Designing a minibinder against an EthD domain-containing protein

This site on an EthD domain-containing protein from Sphingomonadales poses a problem of mixed chemistry. Its helices and neighboring loops expose nonpolar prolines and leucines among glutamates and an arginine, so a binder has to cover greasy patches while accommodating charges of both signs. The starting design, an 89-residue minibinder, faces the site mainly with its four beta strands. All structures and binding effects described here are computed, and none is measured.

Target sequence: MTVALVVCIKRRSGLSGQEFARYWREVHAPLIRDCGGFNRHLVSYTQYHLVEQDSPVARMFGVSGDYDGIAVLEFRSVTEMQQAFAEPAYLEHVRPDEPNFVDLEHGLCFITEPNKVI

Starting binder sequence: MKRKIRVYVNVFIPGRTGKVRVRIDVKRGSRVEAFAGSFDADDKEEKEKVKEKIRKAVKNEEAAEKIFKALDEVAKSGKKKTLKIEFEE

A model of the two together, with the target as the first chain:
């Protein structure tokens, strides 16, 4: 059984949605991909990029919130997750990049247990 | 037996807000305790509140003073600063 860290991200002030998405894909994602000390703990890392800003489907659910993306990081256990975020390589190379594109004062973070229905 | 403590510090001014923000991750063995705070550079009371929380988080006067100097440097220059501080506890 795995755990998934789900992070709802707002872009930092001063970035457009397109600038945020580009930075996240092209600058930040490679830092994680190249960070062996961190990524060895991961089962997966998935970025969910915003497709529609004003969606009729989203309005059907009455959902509020103005987020620019969702990061889902899956780990083998809560212990593996804690170890990943304690890695010197993450703390030195990945964490300092987060302020360049993320609004660190406004976001949501959930530690969850996945249940794959389909 | 004394333990080596590592403190990872990131100080920056996010976007166009003008506030100084600090992120601190204190690694004690296999565990990391995180703290974040923000203050307006012109607000002495807000700054002192953040400094008090930093003192409590790092529990080391010399480490705290290094962080305080970084807060002042970033407030003046606008350029972000990262620190890695090590000490024994």
């Amino acid at each position: 059984m795995t755990v998934a860290l789900v992070v709802c991200i707002k872009r930092r002030s001063g970035l457009s949605g397109q600038e945020f998405a580009r930075y996240w894909r092209e600058v930040h994602a490679p830092l994680i991909r190249d960070c062996g000390g961190f990524n060895r703990h991961l089962v997966s890392y998935t970025q969910y990029h915003l497709v529609e800003q004003d969606s009729p489907v989203a309005r059907m659910f009455g959902v509020s919130g103005d987020y620019d993306g969702i990061a889902v990081l899956e780990f083998r256990s809560v212990t593996e997750m804690q170890q990943a975020f304690a890695e010197p390589a993450y703390l030195e190379h990945v964490r300092p990049d987060e302020p360049n594109f993320v609004d660190l004062e406004h976001g949501l973070c959930f530690i969850t247990e996945p249940n794959k229905v389909i | 037996m004394k333990r080596k403590i590592r403190v990872y510090v990131n100080v920056f001014i996010p976007g166009r807000t003008g506030k100084v923000r600090v992120r601190i991750d204190v690694k004690r063995g296999s565990r990391v305790e995180a703290f974040a705070g923000s203050f307006d550079a012109d607000d002495k009371e807000e700054k002192e509140k953040v400094k008090e929380k930093i003192r409590k988080a790092v529990k080391n006067e010399e480490a705290a003073e290094k962080i305080f100097k970084a807060l002042d440097e970033v407030a003046k220059s606008g350029k972000k600063k990262t620190l890695k501080i090590e000490f024994e506890e």

Each step alters the working design, meaning the best binder so far, and is compared with it. Substitutions are always in the binder.

The first step, R6A in strand 1, is predicted to be helpful. Arg6 only grazes the target's Pro88, and alanine makes no lasting contact. Removing a long, charged side chain that contributes little may be useful, though the contacts do not explain the gain. Ala6 enters the working design.

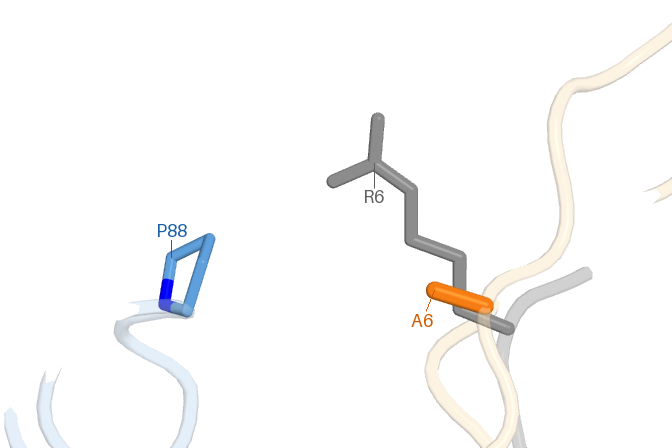
R6A beside target Pro88, with the old side chain in gray, the new one in orange and target residues in blue. In every panel, a dashed line is a polar contact in that particular model; some don't hold up in repeat predictions, and the text doesn't count them.

K84Y, in strand 4, is strongly disfavored by the calculation. Lys84 forms a salt bridge with the target's Glu92, whereas the uncharged tyrosine finds no stable partner. A hydrogen bond from binder Ser38 to target Glu105 appears, but apparently cannot make up for the lost charge pair. Lys84 stays.

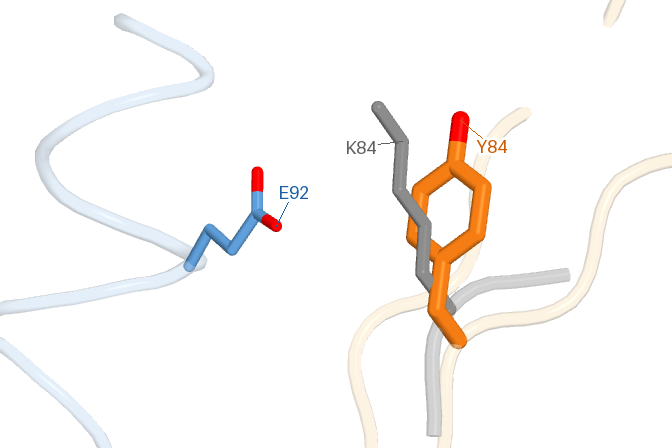
K84Y with target Glu92.

K27L, in strand 2, is predicted to be harmless. Lysine and leucine both rest against the target's Ala86, suggesting that the contact depends on aliphatic carbons more than on charge. With nothing gained, Lys27 is retained.

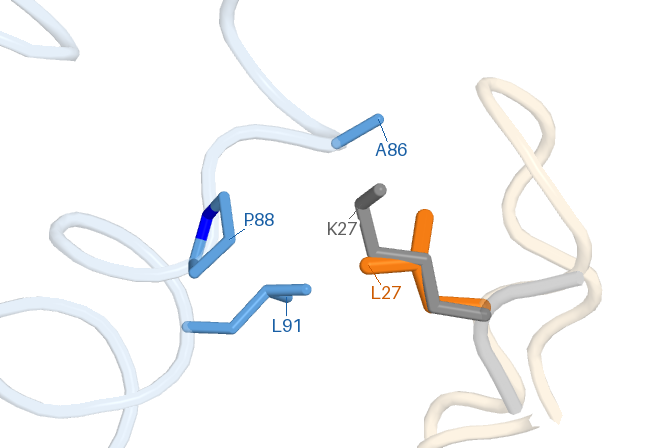
K27L with target Ala86, Pro88 and Leu91.

V32Y, in strand 3, comes out far behind in the prediction. Tyrosine touches the target's Ala86 as valine does, but binder Lys27 loses its contact with that residue. The ring may crowd this part of the interface, and it is dropped.

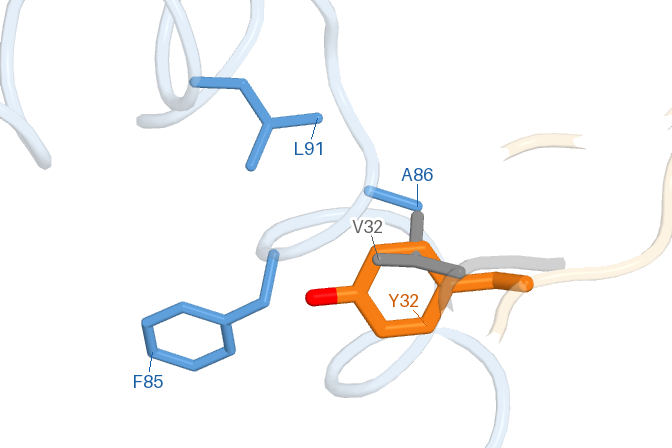
V32Y with target Phe85, Ala86 and Leu91.

With T82V, in strand 4, predicted affinity is about the same. Exchanging a hydroxyl for a methyl turns a marginal contact with the target's Pro96 into proper packing. That suits a nonpolar proline ring but brings no clear benefit, so Thr82 remains.

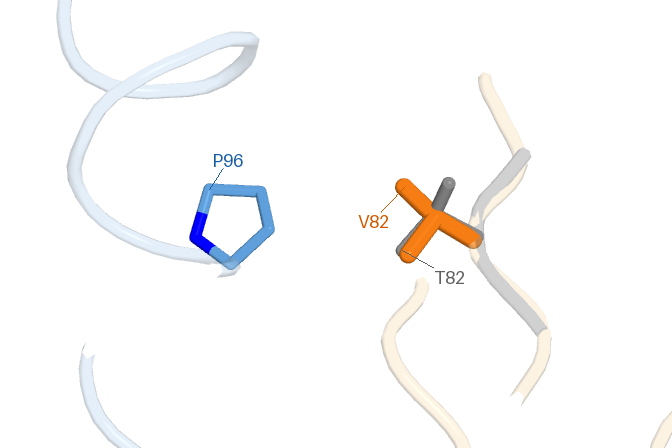
T82V with target Pro96.

N10T, in strand 1, comes out ahead in the prediction. Asn10 lies against the target's Pro96, while threonine only brushes Pro96 and Pro99. Added contact is therefore not the explanation. A compact, beta-branched residue may suit the strand better and leave the prolines more room. Thr10 joins Ala6 in the working design.

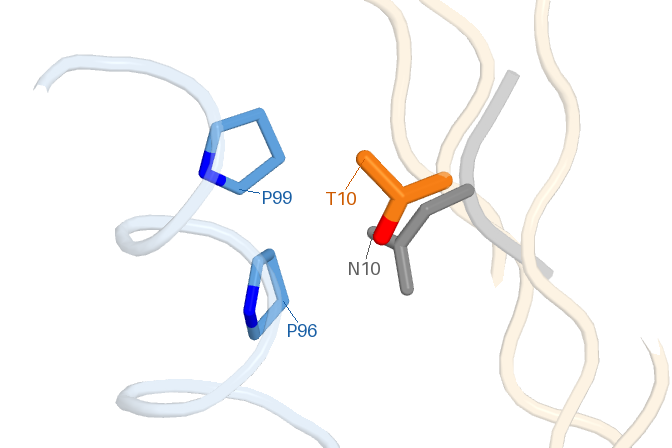
N10T with target Pro96 and Pro99.

K27F makes the binder much less likely to bind, by the model. In the working design, Lys27 now leans on the target's Pro88; with phenylalanine, the binder cannot be placed reliably. Since leucine was tolerated earlier, the rigid ring is a likelier cause than the missing charge. The substitution is discarded.

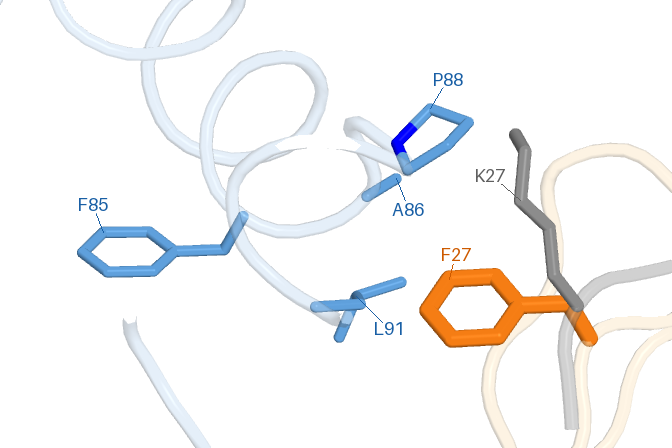
K27F with target Phe85, Ala86, Pro88 and Leu91.

R23G, in strand 2, is predicted to be very harmful. Arg23 covers the target's Arg95 and Leu104 and pairs with Glu98, although its charge sits close to the like charge of Arg95. With glycine, the binding mode becomes uncertain. Removing the side chain gives up all that packing and may also loosen the strand, so Arg23 stays.

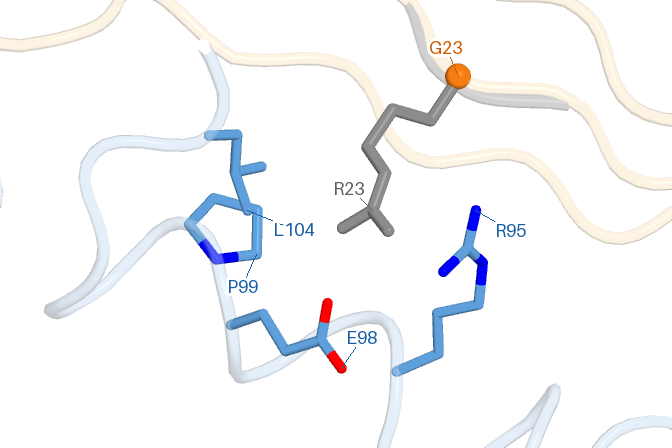
R23G, laid onto the earlier design's pose, with target Arg95, Glu98, Pro99 and Leu104.

With T10K, predicted affinity is much lower. In place of threonine's light contacts, lysine donates a hydrogen bond to the backbone of the target's Pro96, and binder Lys80 loses its own bond to that backbone. The two lysines seem to compete for one acceptor. Thr10 is kept.

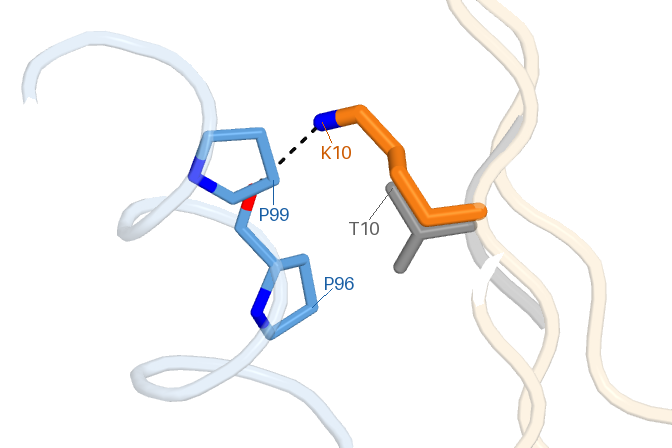
T10K with target Pro96 and Pro99.

D25E/V32I, in strands 2 and 3, is heavily disfavored by the calculation. Like Asp25, Glu25 contacts the target's Leu91 and Arg95 and forms a salt bridge with the latter, and Ile32 still meets Ala86. The unchanged contacts do not explain the loss. Each side chain grows by one carbon, which might disturb a close fit, but neither can be blamed alone and neither is kept.

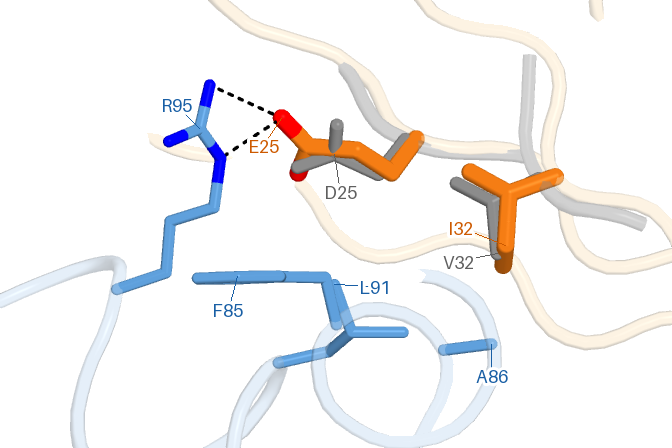
D25E/V32I with target Phe85, Ala86, Leu91 and Arg95.

R21K/A34L, in strands 2 and 3, comes out level in the prediction. Lys21 preserves the salt bridge to the target's Glu105 and adds packing against it. Leu34, like alanine, hardly reaches the target's Arg95, and binder Val32 picks up target Leu91. Either cation appears able to serve Glu105, and the working design is unchanged.

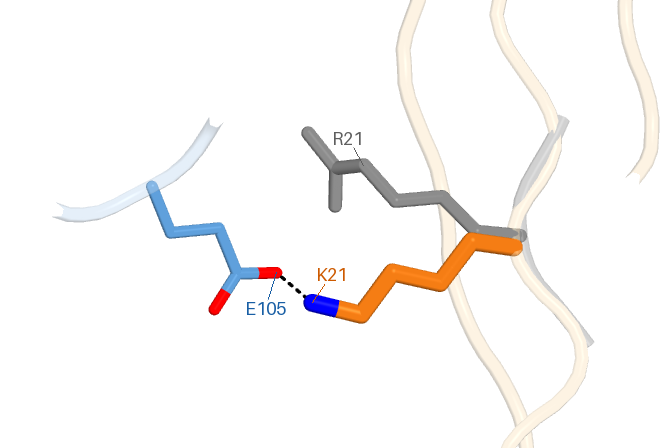
R21K with target Glu105.

Y8F, in strand 1, is predicted to be harmless. Both rings lie across the target's Pro88, Leu91 and Glu92, so the hydroxyl seems dispensable. Removing it offers no advantage, and Tyr8 remains.

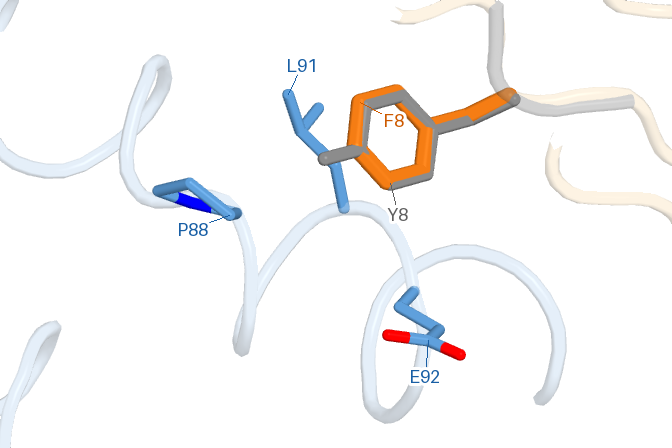
Y8F with target Pro88, Leu91 and Glu92.

Y8L falls far behind in the prediction. The ring's three contacts give way to a complex that cannot be modelled with confidence. Leucine is nonpolar too, which suggests that this stretch of target helix needs the breadth and flat face of an aromatic ring. Tyr8 is retained.

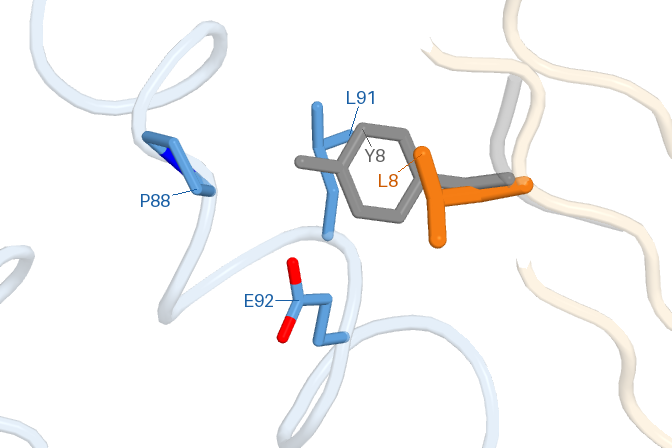
Y8L with target Pro88, Leu91 and Glu92.

R23Y is disfavored by the calculation. Tyrosine keeps the packing with the target's Arg95 and Leu104 and replaces the like-charge encounter with a hydrogen bond to Arg95, but it loses the Glu98 salt bridge. That loss or the ring's stiffness could be responsible. The substitution is not adopted.

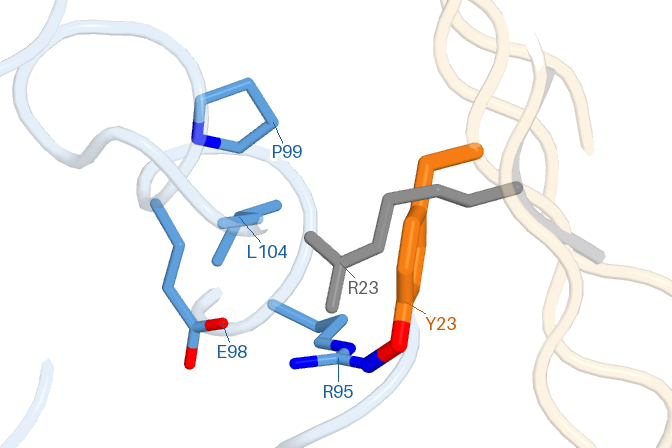
R23Y with target Arg95, Glu98, Pro99 and Leu104.

Y8R/K84R is predicted to be very harmful. Tyr8's packing and Lys84's salt bridge both involve the target's Glu92, and although arginines could in principle pair with it, no dependable binding mode emerges. Loss of the ring is a plausible cause given Y8L, but K84R is not tested alone. Both are discarded.

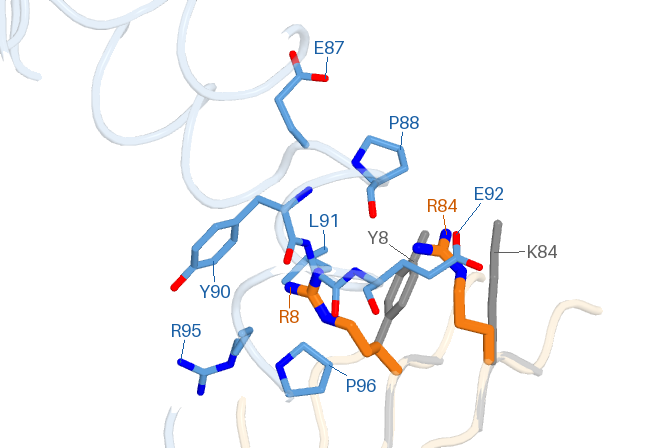
Y8R/K84R, laid onto the earlier design's pose, with target Glu87, Pro88, Tyr90, Leu91, Glu92, Arg95 and Pro96.

Y8F/R23M leaves predicted affinity essentially unchanged. Phe8 keeps the ring contacts. Met23 gives up both the Glu98 salt bridge and the like-charge encounter, and lies along the target's Arg95, Pro99 and Leu104. Binder Lys84 gains packing with target Glu92, while binder Phe12 leaves Leu104. Since Y8F alone is neutral, methionine appears to stand in adequately for arginine, but the pair is not carried forward.

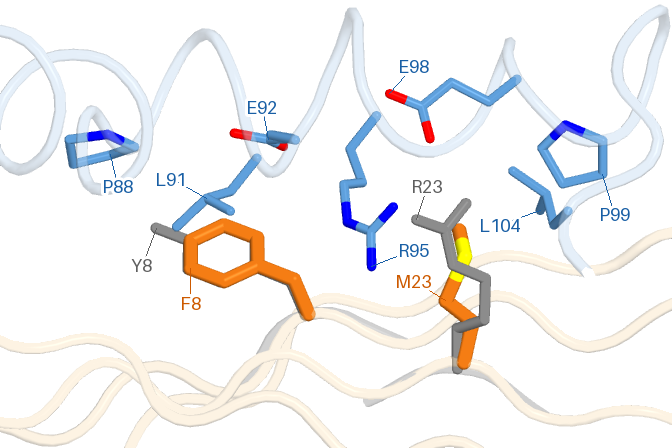
Y8F/R23M with target Pro88, Leu91, Glu92, Arg95, Glu98, Pro99 and Leu104.

F12Y/R23M is favored by the calculation. In strand 1, Phe12 touches the target's Pro99 and Leu104, whereas Tyr12 touches only Pro99. Met23 again covers Arg95, Pro99 and Leu104, and binder Asp25 loses its packing with Arg95 while keeping the salt bridge. A flexible, neutral chain plausibly suits this patch beside a positive charge. However, methionine brings no gain alongside Y8F, and Tyr12 shows no new bond, so the credit belongs to the pair. Both enter the working design.

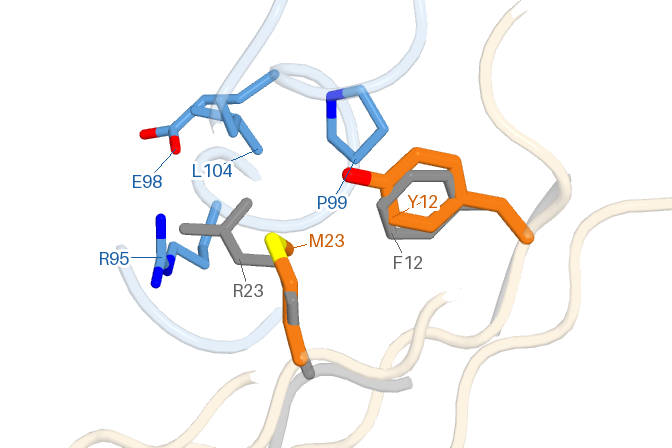
F12Y/R23M with target Arg95, Glu98, Pro99 and Leu104.

T10L/K27Y is far less likely to bind, by the model. Thr10 sits lightly by the target's Pro96 and Pro99, and Lys27 meets Pro88; with both enlarged, the binder's placement becomes unreliable. The result echoes T10K and K27F, so either substitution could be at fault. Neither is kept.

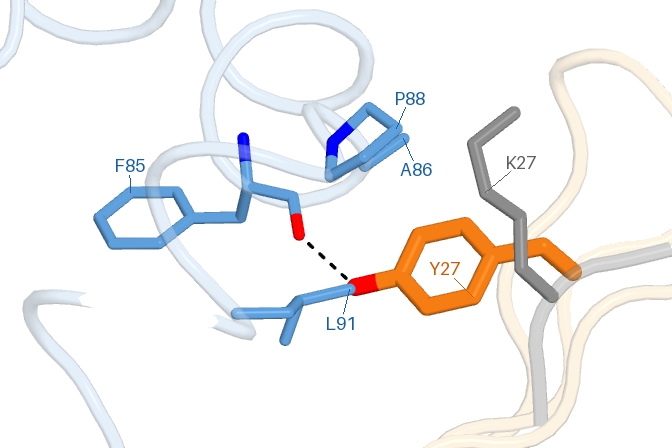
K27Y with target Phe85, Ala86, Pro88 and Leu91.

G15A, in the loop after strand 1, is predicted to be harmless. Glycine and alanine both just skim the target's Ser13. Neighboring binder Arg16 gains salt bridges to target Asp103 and Glu105 and a contact with His106, yet these bring no net benefit, perhaps because exposed charge pairs compete with water. Gly15 stays.

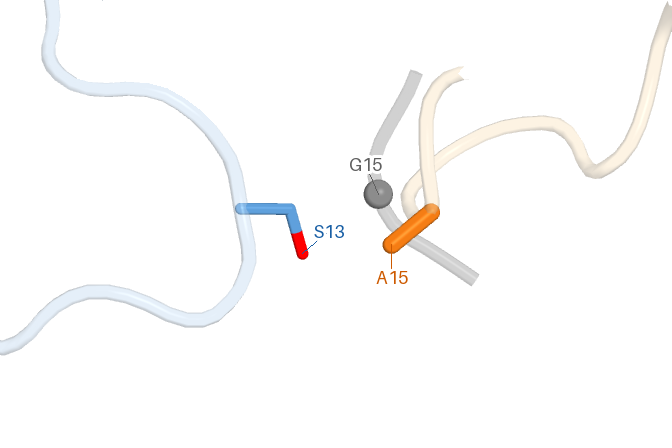
G15A with target Ser13.

The best design overall carries R6A/N10T/F12Y/R23M. It comes out far ahead of the starting design in the prediction, and its interface is modelled with confidence.

Final binder sequence: MKRKIAVYVTVYIPGRTGKVRVMIDVKRGSRVEAFAGSFDADDKEEKEKVKEKIRKAVKNEEAAEKIFKALDEVAKSGKKKTLKIEFEE

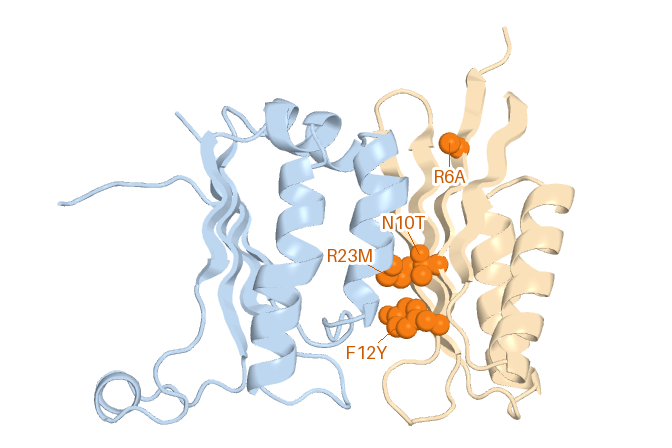
The whole final complex, with the target in pale blue, the binder in pale orange and side chains that differ from the start as orange spheres.

For this target, the predictions favor close nonpolar packing supported by a few charge pairs. Binder position 8 needs an aromatic ring, tyrosine or phenylalanine, over the target's Leu91 and Glu92. Position 23 needs a long, flexible side chain across target Arg95 and Leu104, and does best as methionine together with Tyr12 against Pro99. Binder Lys84 pairs with target Glu92, Asp25 with Arg95, and a cation at position 21 with Glu105, while binder Lys80 hydrogen-bonds to Asn100 and the Pro96 backbone of the target.

Elsewhere, the predictions favor modest side chains: alanine at binder position 6, threonine at 10, valine at 32, and lysine or leucine at 27. They argue against rings at 27 and 32, lysine at 10, leucine at 8, glycine or tyrosine at 23, tyrosine at 84, and lengthening 25 and 32 together.